The target is an SH3 domain-containing protein from the Rhizobium/Agrobacterium group, and the sequence used may be only one domain of it. The binder is a 65-residue minibinder, built mostly of helices.

Target sequence: MKRSVIKDHKATYPDPIAFKAGDIVTLSGRTDIWDGHTWLWAQGPDGKVGWIPDSFLSSSDGTTRAVRQYQATELTCRKGDILLVIEEAHGWAWCKADNNQQGWVPLQNLSPIESGKVFPHLKPEEL

Starting binder sequence: QDALLRDPEFVERVAAGLLDWEREYVLRSQDDFQRAIEAGEIDPDDPSDYRGFYRLIRNAARDLQ

Structure prediction before any mutation:
């Protein structure tokens, strides 16, 4: 499932929060809503911080744990790039570039073309 | 306002009300943000490139009202 980049995206933070399923995550209590999703400000087990989608976390008995693996790594990409979309979540897409780098890109920066369509300017399977 | 994110006195006032680990992120992110602007790596008129920092400051600034 491939999409073109329609607006540049630059990853500006080199050391993003990451965690595995089951890891304990500390919540500050701050929440925010954007792109139709609830995000929680949190600190991961590595001491790094970031906004985490609420669906990636579960709280029980005063302890918050990750329900899945996550890393907030973003992918720098430019208009016209073709990316393989691996997962869509929370208004973002986890993508893989031709150079095998991976990371999140905002869905609004990607063409809305569905699987099986080709971009008008980027056609051949020689990718 | 995006211009306030460049104002270290405003950011410090917001950060004073944060938990220690939140404050640490804010102050480091402000330095990284300024350096990236000076290096031409980000557009200072499009703060979406620093979305996490921008959103935390705006969220916390509501406490000052």

The starting design lays two helices and the loops near them across one face of the target. From helix 3 of the binder, W21 packs against target residues L27, S28, W41, A42, Q43 and V49, and Y25 rests on W41 and V49. Beside them, E22 pairs with the target's R30 and hydrogen-bonds to S28. Helix 4 supplies R55 and L56, which cover target tryptophans W34, W41 and W51, and N59, which hydrogen-bonds to R30 and to the backbone of T31. Near its end, R62 and D63 form salt bridges with D32 and R30. Binder loop residues E41, I42 and D49 meet target residues K10 and T12. Every structure here, and every statement about stronger or weaker binding, is a computed prediction and not a laboratory measurement.

The first step makes three replacements in the binder, E22F/R55E/N59V. In the reference, E22 bonds to S28 and R30, R55 packs on W34 and W51, and N59 bonds to R30 and T31 while resting on W51. The triple variant is expected to be a much weaker binder, and the reference stays. Its placement on the target cannot be predicted reliably, so no new contacts can be described. A likely factor is that F22 and V59 cannot replace the polar bonds to R30, though the three effects cannot be separated.

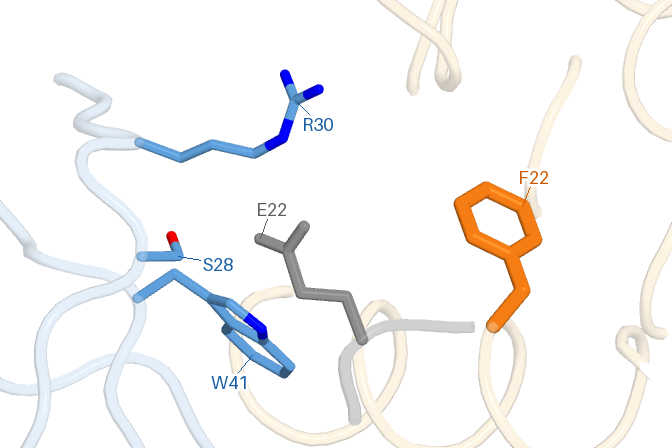
Binder replacement E22F near target residues S28, R30 and W41, with the old side chain gray, the new one orange and the target blue; the variant is laid onto the earlier design's pose. Throughout, dashed lines are the polar contacts of just the one model drawn; the text counts only contacts that most of the models share.

The next step is A36R/G52P. A36, on helix 3, has no steady contact with the target, while G52, at the start of helix 4, makes a backbone hydrogen bond to W51. The pair is predicted to stabilize the complex and becomes the reference. P52 keeps the backbone bond and adds packing on Y13; R36 only grazes T12 and P14, and W21 loses its contact with L27. The added nonpolar surface of proline against an aromatic residue may help, but the step does not separate it from A36R.

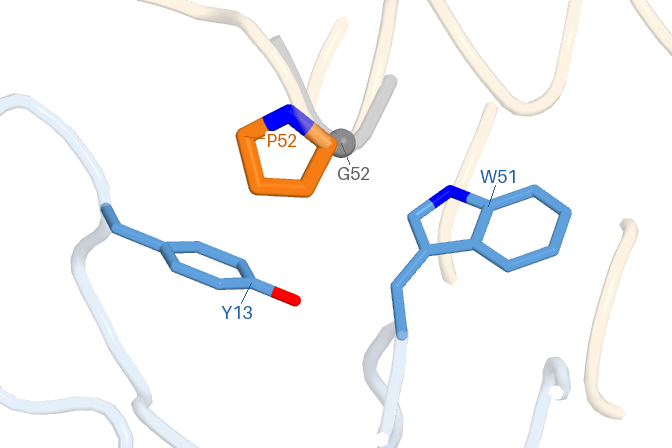
Binder replacement G52P beside target residues Y13 and W51.

L18K/P52V follows. L18 sits in a loop and lightly touches R30; P52 packs on Y13 and holds its backbone bond to W51. This double variant is a much poorer predicted binder, so the reference is unchanged. No dependable pose emerges. K18 would bring a positive charge towards the positive R30, a plausible source of repulsion, but the share owed to V52 remains unknown.

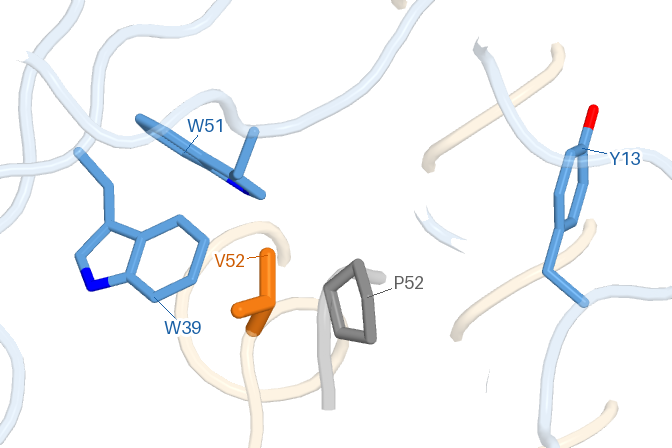
Binder replacement P52V near target residues Y13, W39 and W51.

The following step tests N59F alone. N59 lies on helix 4, where it hydrogen-bonds to R30 and the T31 backbone and packs on W51. The single replacement is expected to reduce affinity greatly, and the reference remains in place. The prediction gives no trustworthy position for F59. Phenylalanine is bulkier and its side chain cannot make the hydrogen bonds that asparagine makes, which probably accounts for at least part of the loss.

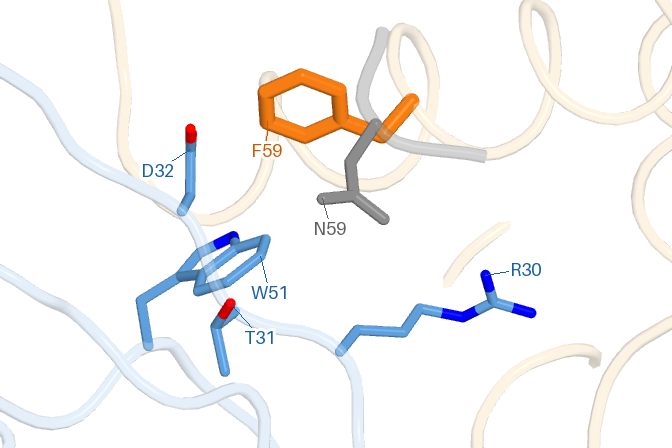
Binder replacement N59F near target residues R30, T31, D32 and W51.

Three helix 4 residues change together in R55K/L56I/A60M. R55 packs on W34 and W51, L56 on W41 and W51, and A60 makes slight contact with R30. The combination is predicted to destabilize the complex severely; the reference stands. Again the variant has no reliable pose. These side chains keep their broad charge or nonpolar character but change in shape and size, so fit against the tryptophans may be the problem. Which replacement matters most is not resolved.

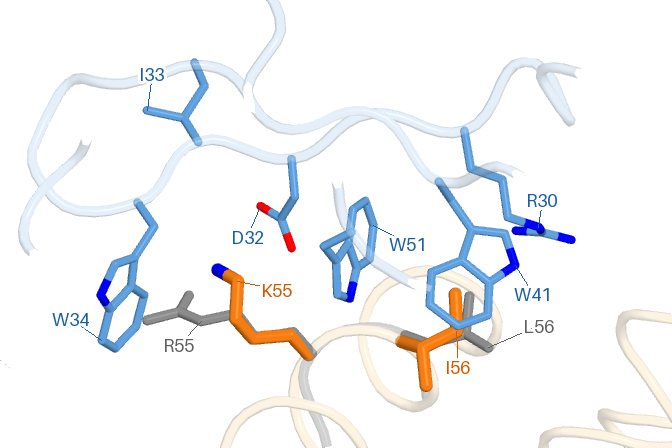
Binder replacements R55K and L56I near target residues R30, D32, I33, W34, W41 and W51.

E41D/N59T comes next. E41 makes a backbone hydrogen bond to K10 from its loop, and N59 has the bonds to R30 and T31 already described. The variant is expected to be a weaker binder and is not carried forward. D41 loses steady contact, while T59 still packs on R30 and W51 but makes no hydrogen bonds. E22 and A60 now pack on R30 and R55 pairs with D32, yet D49 loses its backbone bond to T12 and L56 leaves W51. The smaller threonine may not reach the polar partners of N59, although E41D could also contribute.

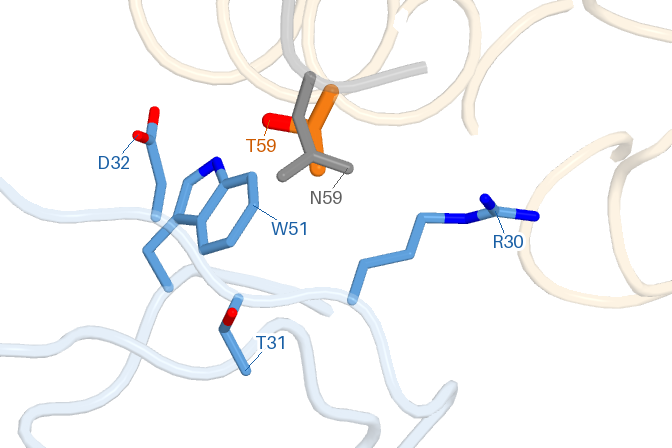
Binder replacement N59T near target residues R30, T31, D32 and W51.

Two charged residues change in D49N/R62E. Loop residue D49 packs on T12 and bonds to it through its backbone; R62, near the end of helix 4, forms a salt bridge with D32. The predicted affinity is essentially unchanged, and the reference is kept. N49 touches T12 only lightly and E62 has no steady contact, as expected when a negative side chain faces the negative D32. N59 also loses its packing on W51. In partial exchange, R36 bonds to the backbone of A11, P52 packs on T12 and R55 packs on D32.

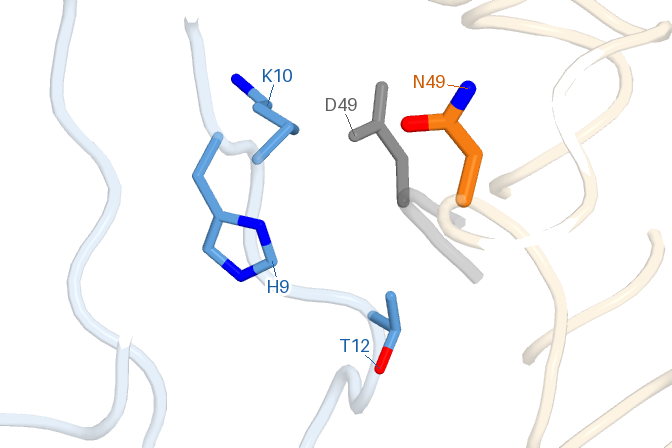
Binder replacement D49N, from the pair with R62E, near target residues H9, K10 and T12.

D49N is then tried by itself, against the same packing and backbone bond to T12. It leaves the predicted binding about level with the reference, which does not change. N49 makes only light contact with K10 and T12, while E22 gains a hydrogen bond to W41. The backbone bond from position 49 therefore seems to matter little in this setting, perhaps because other contacts compensate.

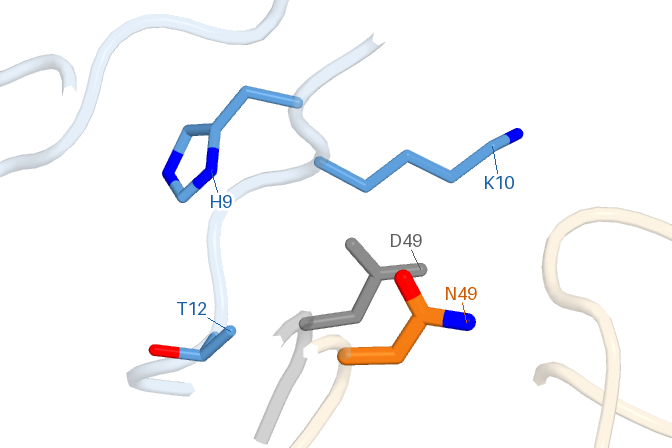
Binder replacement D49N, made alone, near target residues H9, K10 and T12.

R58Y/A60D/R62E alters three positions on helix 4. R58 has no steady target contact, A60 lightly touches R30, and R62 pairs with D32. The variant is a far poorer predicted binder, leaving the reference as it was. No reliable pose is available. E62 removes a favorable charge pairing, but E62 together with D49N had little predicted effect, so Y58, D60 or the combination probably carries much of the cost.

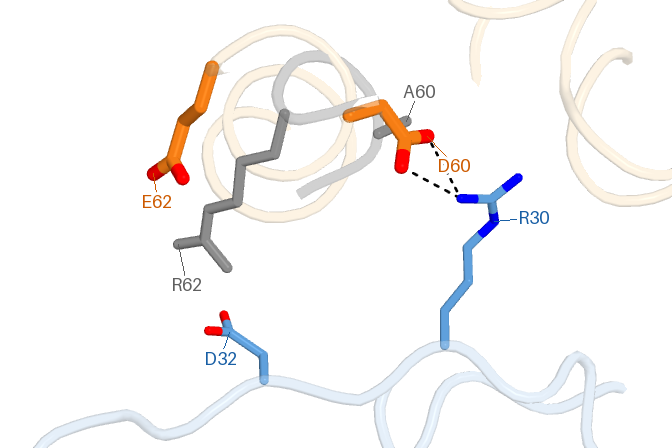
Binder replacements A60D and R62E near target residues R30 and D32.

The next replacements are L19F/D49N/R55K. L19 packs on S28 from its loop, D49 contacts T12, and R55 packs on W34 and W51. Together they are expected to reduce affinity, and the reference holds. F19 and K55 keep the packing partners of the residues they replace, and N49 again makes light contact. E22 gains a bond to W41 but loses its packing on S28, and E41 loses its backbone bond to K10. Since D49N alone is neutral, L19F, R55K or their combination is the likelier source of the loss.

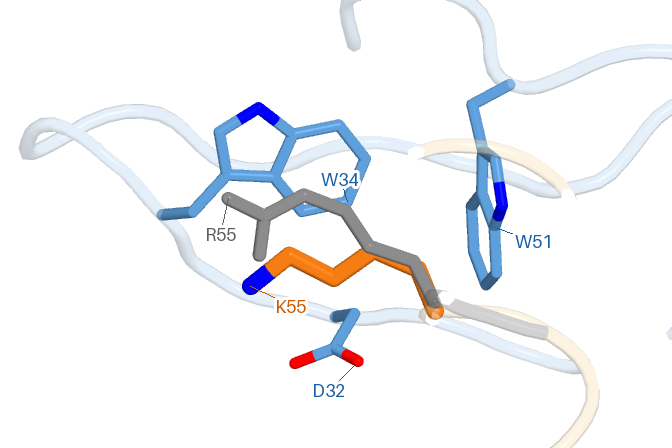
Binder replacement R55K near target residues D32, W34 and W51.

S29Q changes a helix 3 residue with no steady target contact. This single replacement is predicted to stabilize the complex, and it enters the reference. Q29 does not touch the target either. Elsewhere, the R51 side chain bonds to the K10 backbone and pairs with E74, and P52 packs on T12, while the backbone bond from E41 to K10 disappears. These gains fit the improvement, but the contacts do not show how position 29 brings them about.

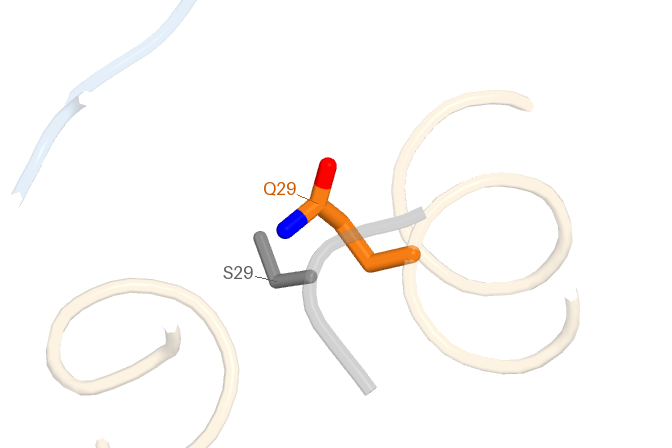
Binder replacement S29Q, with no target residue close enough to be drawn.

Y54R, on helix 4, also starts from a residue without steady target contact. The variant is expected to be a stronger binder and becomes the reference. R54 still makes no steady contact. Y50 and R51 gain backbone hydrogen bonds to T12, and E22 exchanges its bond to S28 for one to W41. The link between R54 and these changes is not visible in the interface.

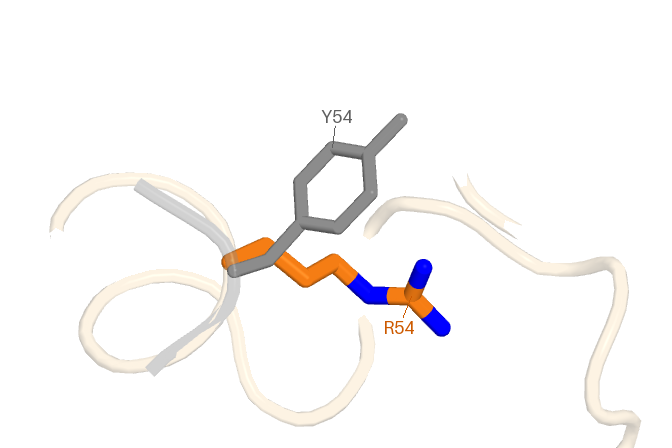
Binder replacement Y54R, with no target residue close enough to be drawn.

R55A trims the arginine that packs on W34 and W51. It is a poorer predicted binder, so the reference is retained. A55 still touches both tryptophans, but the whole pose shifts. Y25 and R28 now pack on Y13 and E22 regains its bond to S28, whereas the backbone bonds from S48 and Y50 to T12 and the salt bridge from D49 to K10 are lost. Alanine offers much less surface to cover the tryptophans, a reasonable cause of the decline.

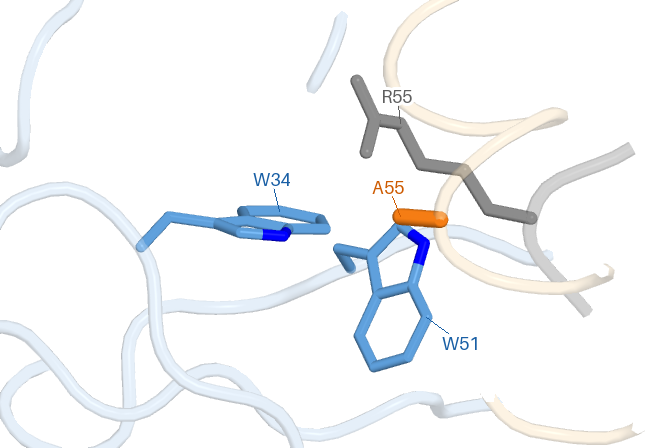
Binder replacement R55A near target residues W34 and W51.

R51D reverses a charge at the start of helix 4. R51 pairs with E74, bonds to the K10 backbone through its side chain, and packs on T12 while bonding to it through its own backbone. The replacement is predicted to destabilize the complex and is set aside. D51 only brushes T12. Y50 turns to W92, P106 and Q108, and the loop contacts of S48, D49 and Y50 with T12 and K10 vanish. A negative residue cannot form the salt bridge with E74 and may be repelled by it.

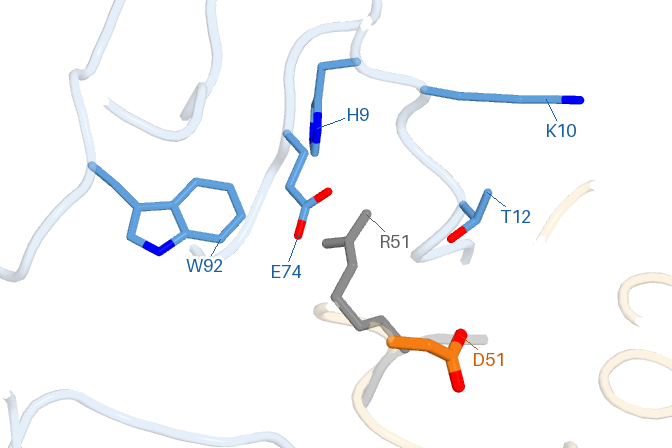
Binder replacement R51D near target residues H9, K10, T12, E74 and W92.

E12R/D49Q pairs a helix 2 residue without steady target contact with D49, which by now forms a salt bridge with K10. This variant is expected to be a weaker binder, and the reference persists. R12 stays clear of the target, while Q49 packs on T12. E22 trades its bond to W41 for one to S28, and the S48 backbone bond to T12 and the R51 side-chain bond to the K10 backbone are lost. Neutral Q49 cannot keep the salt bridge, but the effect of E12R is not separated from this.

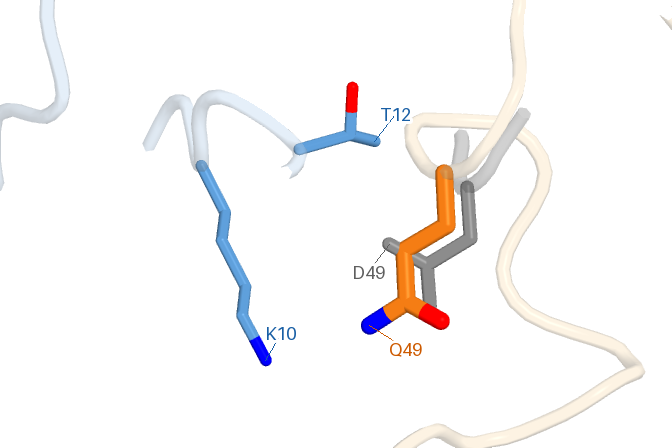
Binder replacement D49Q, from the pair with E12R, near target residues K10 and T12.

With E9D/N59Q, the first residue has no steady target contact, while N59 bonds to R30, D32 and the T31 backbone and packs on W51. The pair is expected to reduce affinity greatly, and the reference is not replaced. D9 remains without contact. Q59 keeps its bonds to R30 and T31 but loses D32 and W51; L56 also leaves W51, and R55 takes over the pairing with D32 that R62 gives up. The longer glutamine may fit this site less well, though E9D changes alongside it.

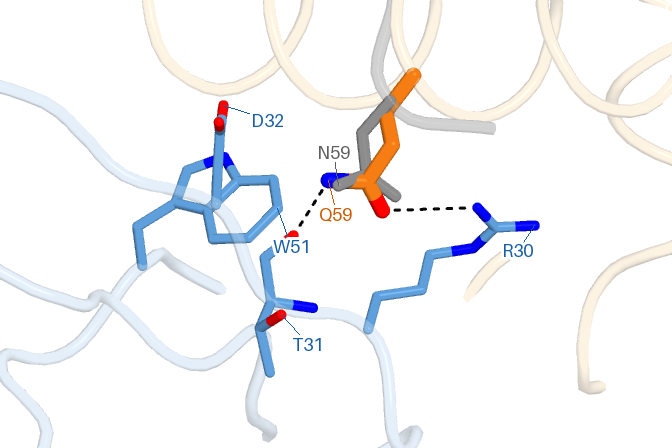
Binder replacement N59Q near target residues R30, T31, D32 and W51.

L27E/Q34M/D49Q combines two helix 3 residues without steady target contact with D49 and its salt bridge to K10. The variant is a better predicted binder and becomes the reference. E27 and M34 still make no steady contact. Q49 packs on K10 and Y13, and its side chain bonds to Y13 and to the A11 backbone; its backbone also bonds to that of Y13. The backbone bonds from S48, Y50 and R51 to T12 are lost. The polar reach of glutamine may explain the new loop contacts, but the gain cannot be assigned to Q49 alone.

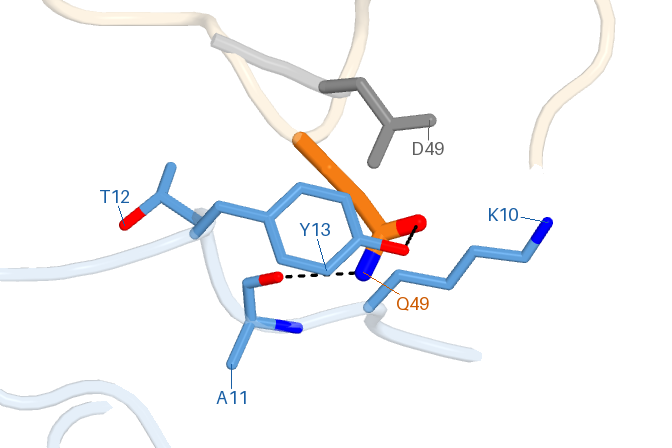
Binder replacement D49Q, from the triple with L27E and Q34M, near target residues K10, A11, T12 and Y13.

No replacement follows, so this last reference is the overall best, and it is expected to be a much stronger binder than the starting design.

Final binder sequence: QDALLRDPEFVERVAAGLLDWEREYVERQQDDFMRRIEAGEIDPDDPSQYRPFRRLIRNAARDLQ

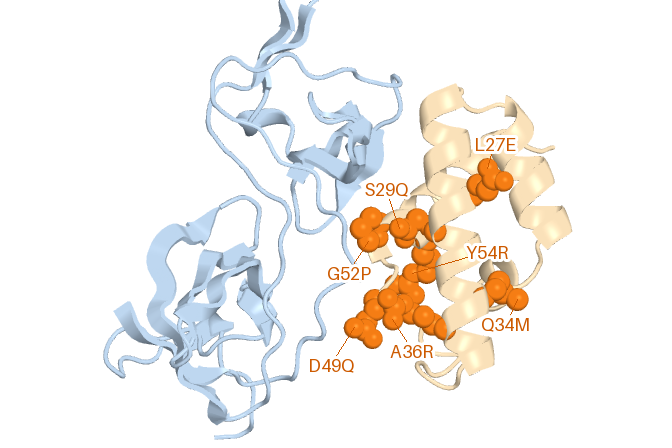
The whole final complex, with the target pale blue, the binder pale orange and the side chains that differ from the start shown as orange spheres.

The predictions favor a binder that covers the target's tryptophan-rich surface and also satisfies the charged residues at its edge. W21 and Y25 supply aromatic packing throughout, while L56 adds nonpolar contact with W41 and W51; neither W21 nor Y25 is tested by replacement. Position 55 favors arginine over W34 and W51: alanine alone is predicted to be weaker, and lysine appears only in weaker combinations. Position 59 favors asparagine, small and polar, beside R30, T31, D32 and W51. Phenylalanine alone is strongly disfavored there, and valine, threonine and glutamine all occur in weaker combinations.

Charge should complement the target. Arginine at 51 suits E74, and aspartate there is disfavored. E22 and D63 face R30, though D63 is never varied and E22F is tested only with other changes. R62 pairs with D32 in the final design, yet its loss costs little when combined with D49N, so it appears less critical. At 49, asparagine is neutral and glutamine depends on its companions, doing well only alongside L27E/Q34M. Proline at 52 is present in every improved design, but its own contribution is not isolated.

Finally, S29Q and Y54R improve the prediction without touching the target, so positions outside the interface deserve testing too. The changes to avoid first are bulk at 59, loss of the arginine at 55 and a negative charge at 51.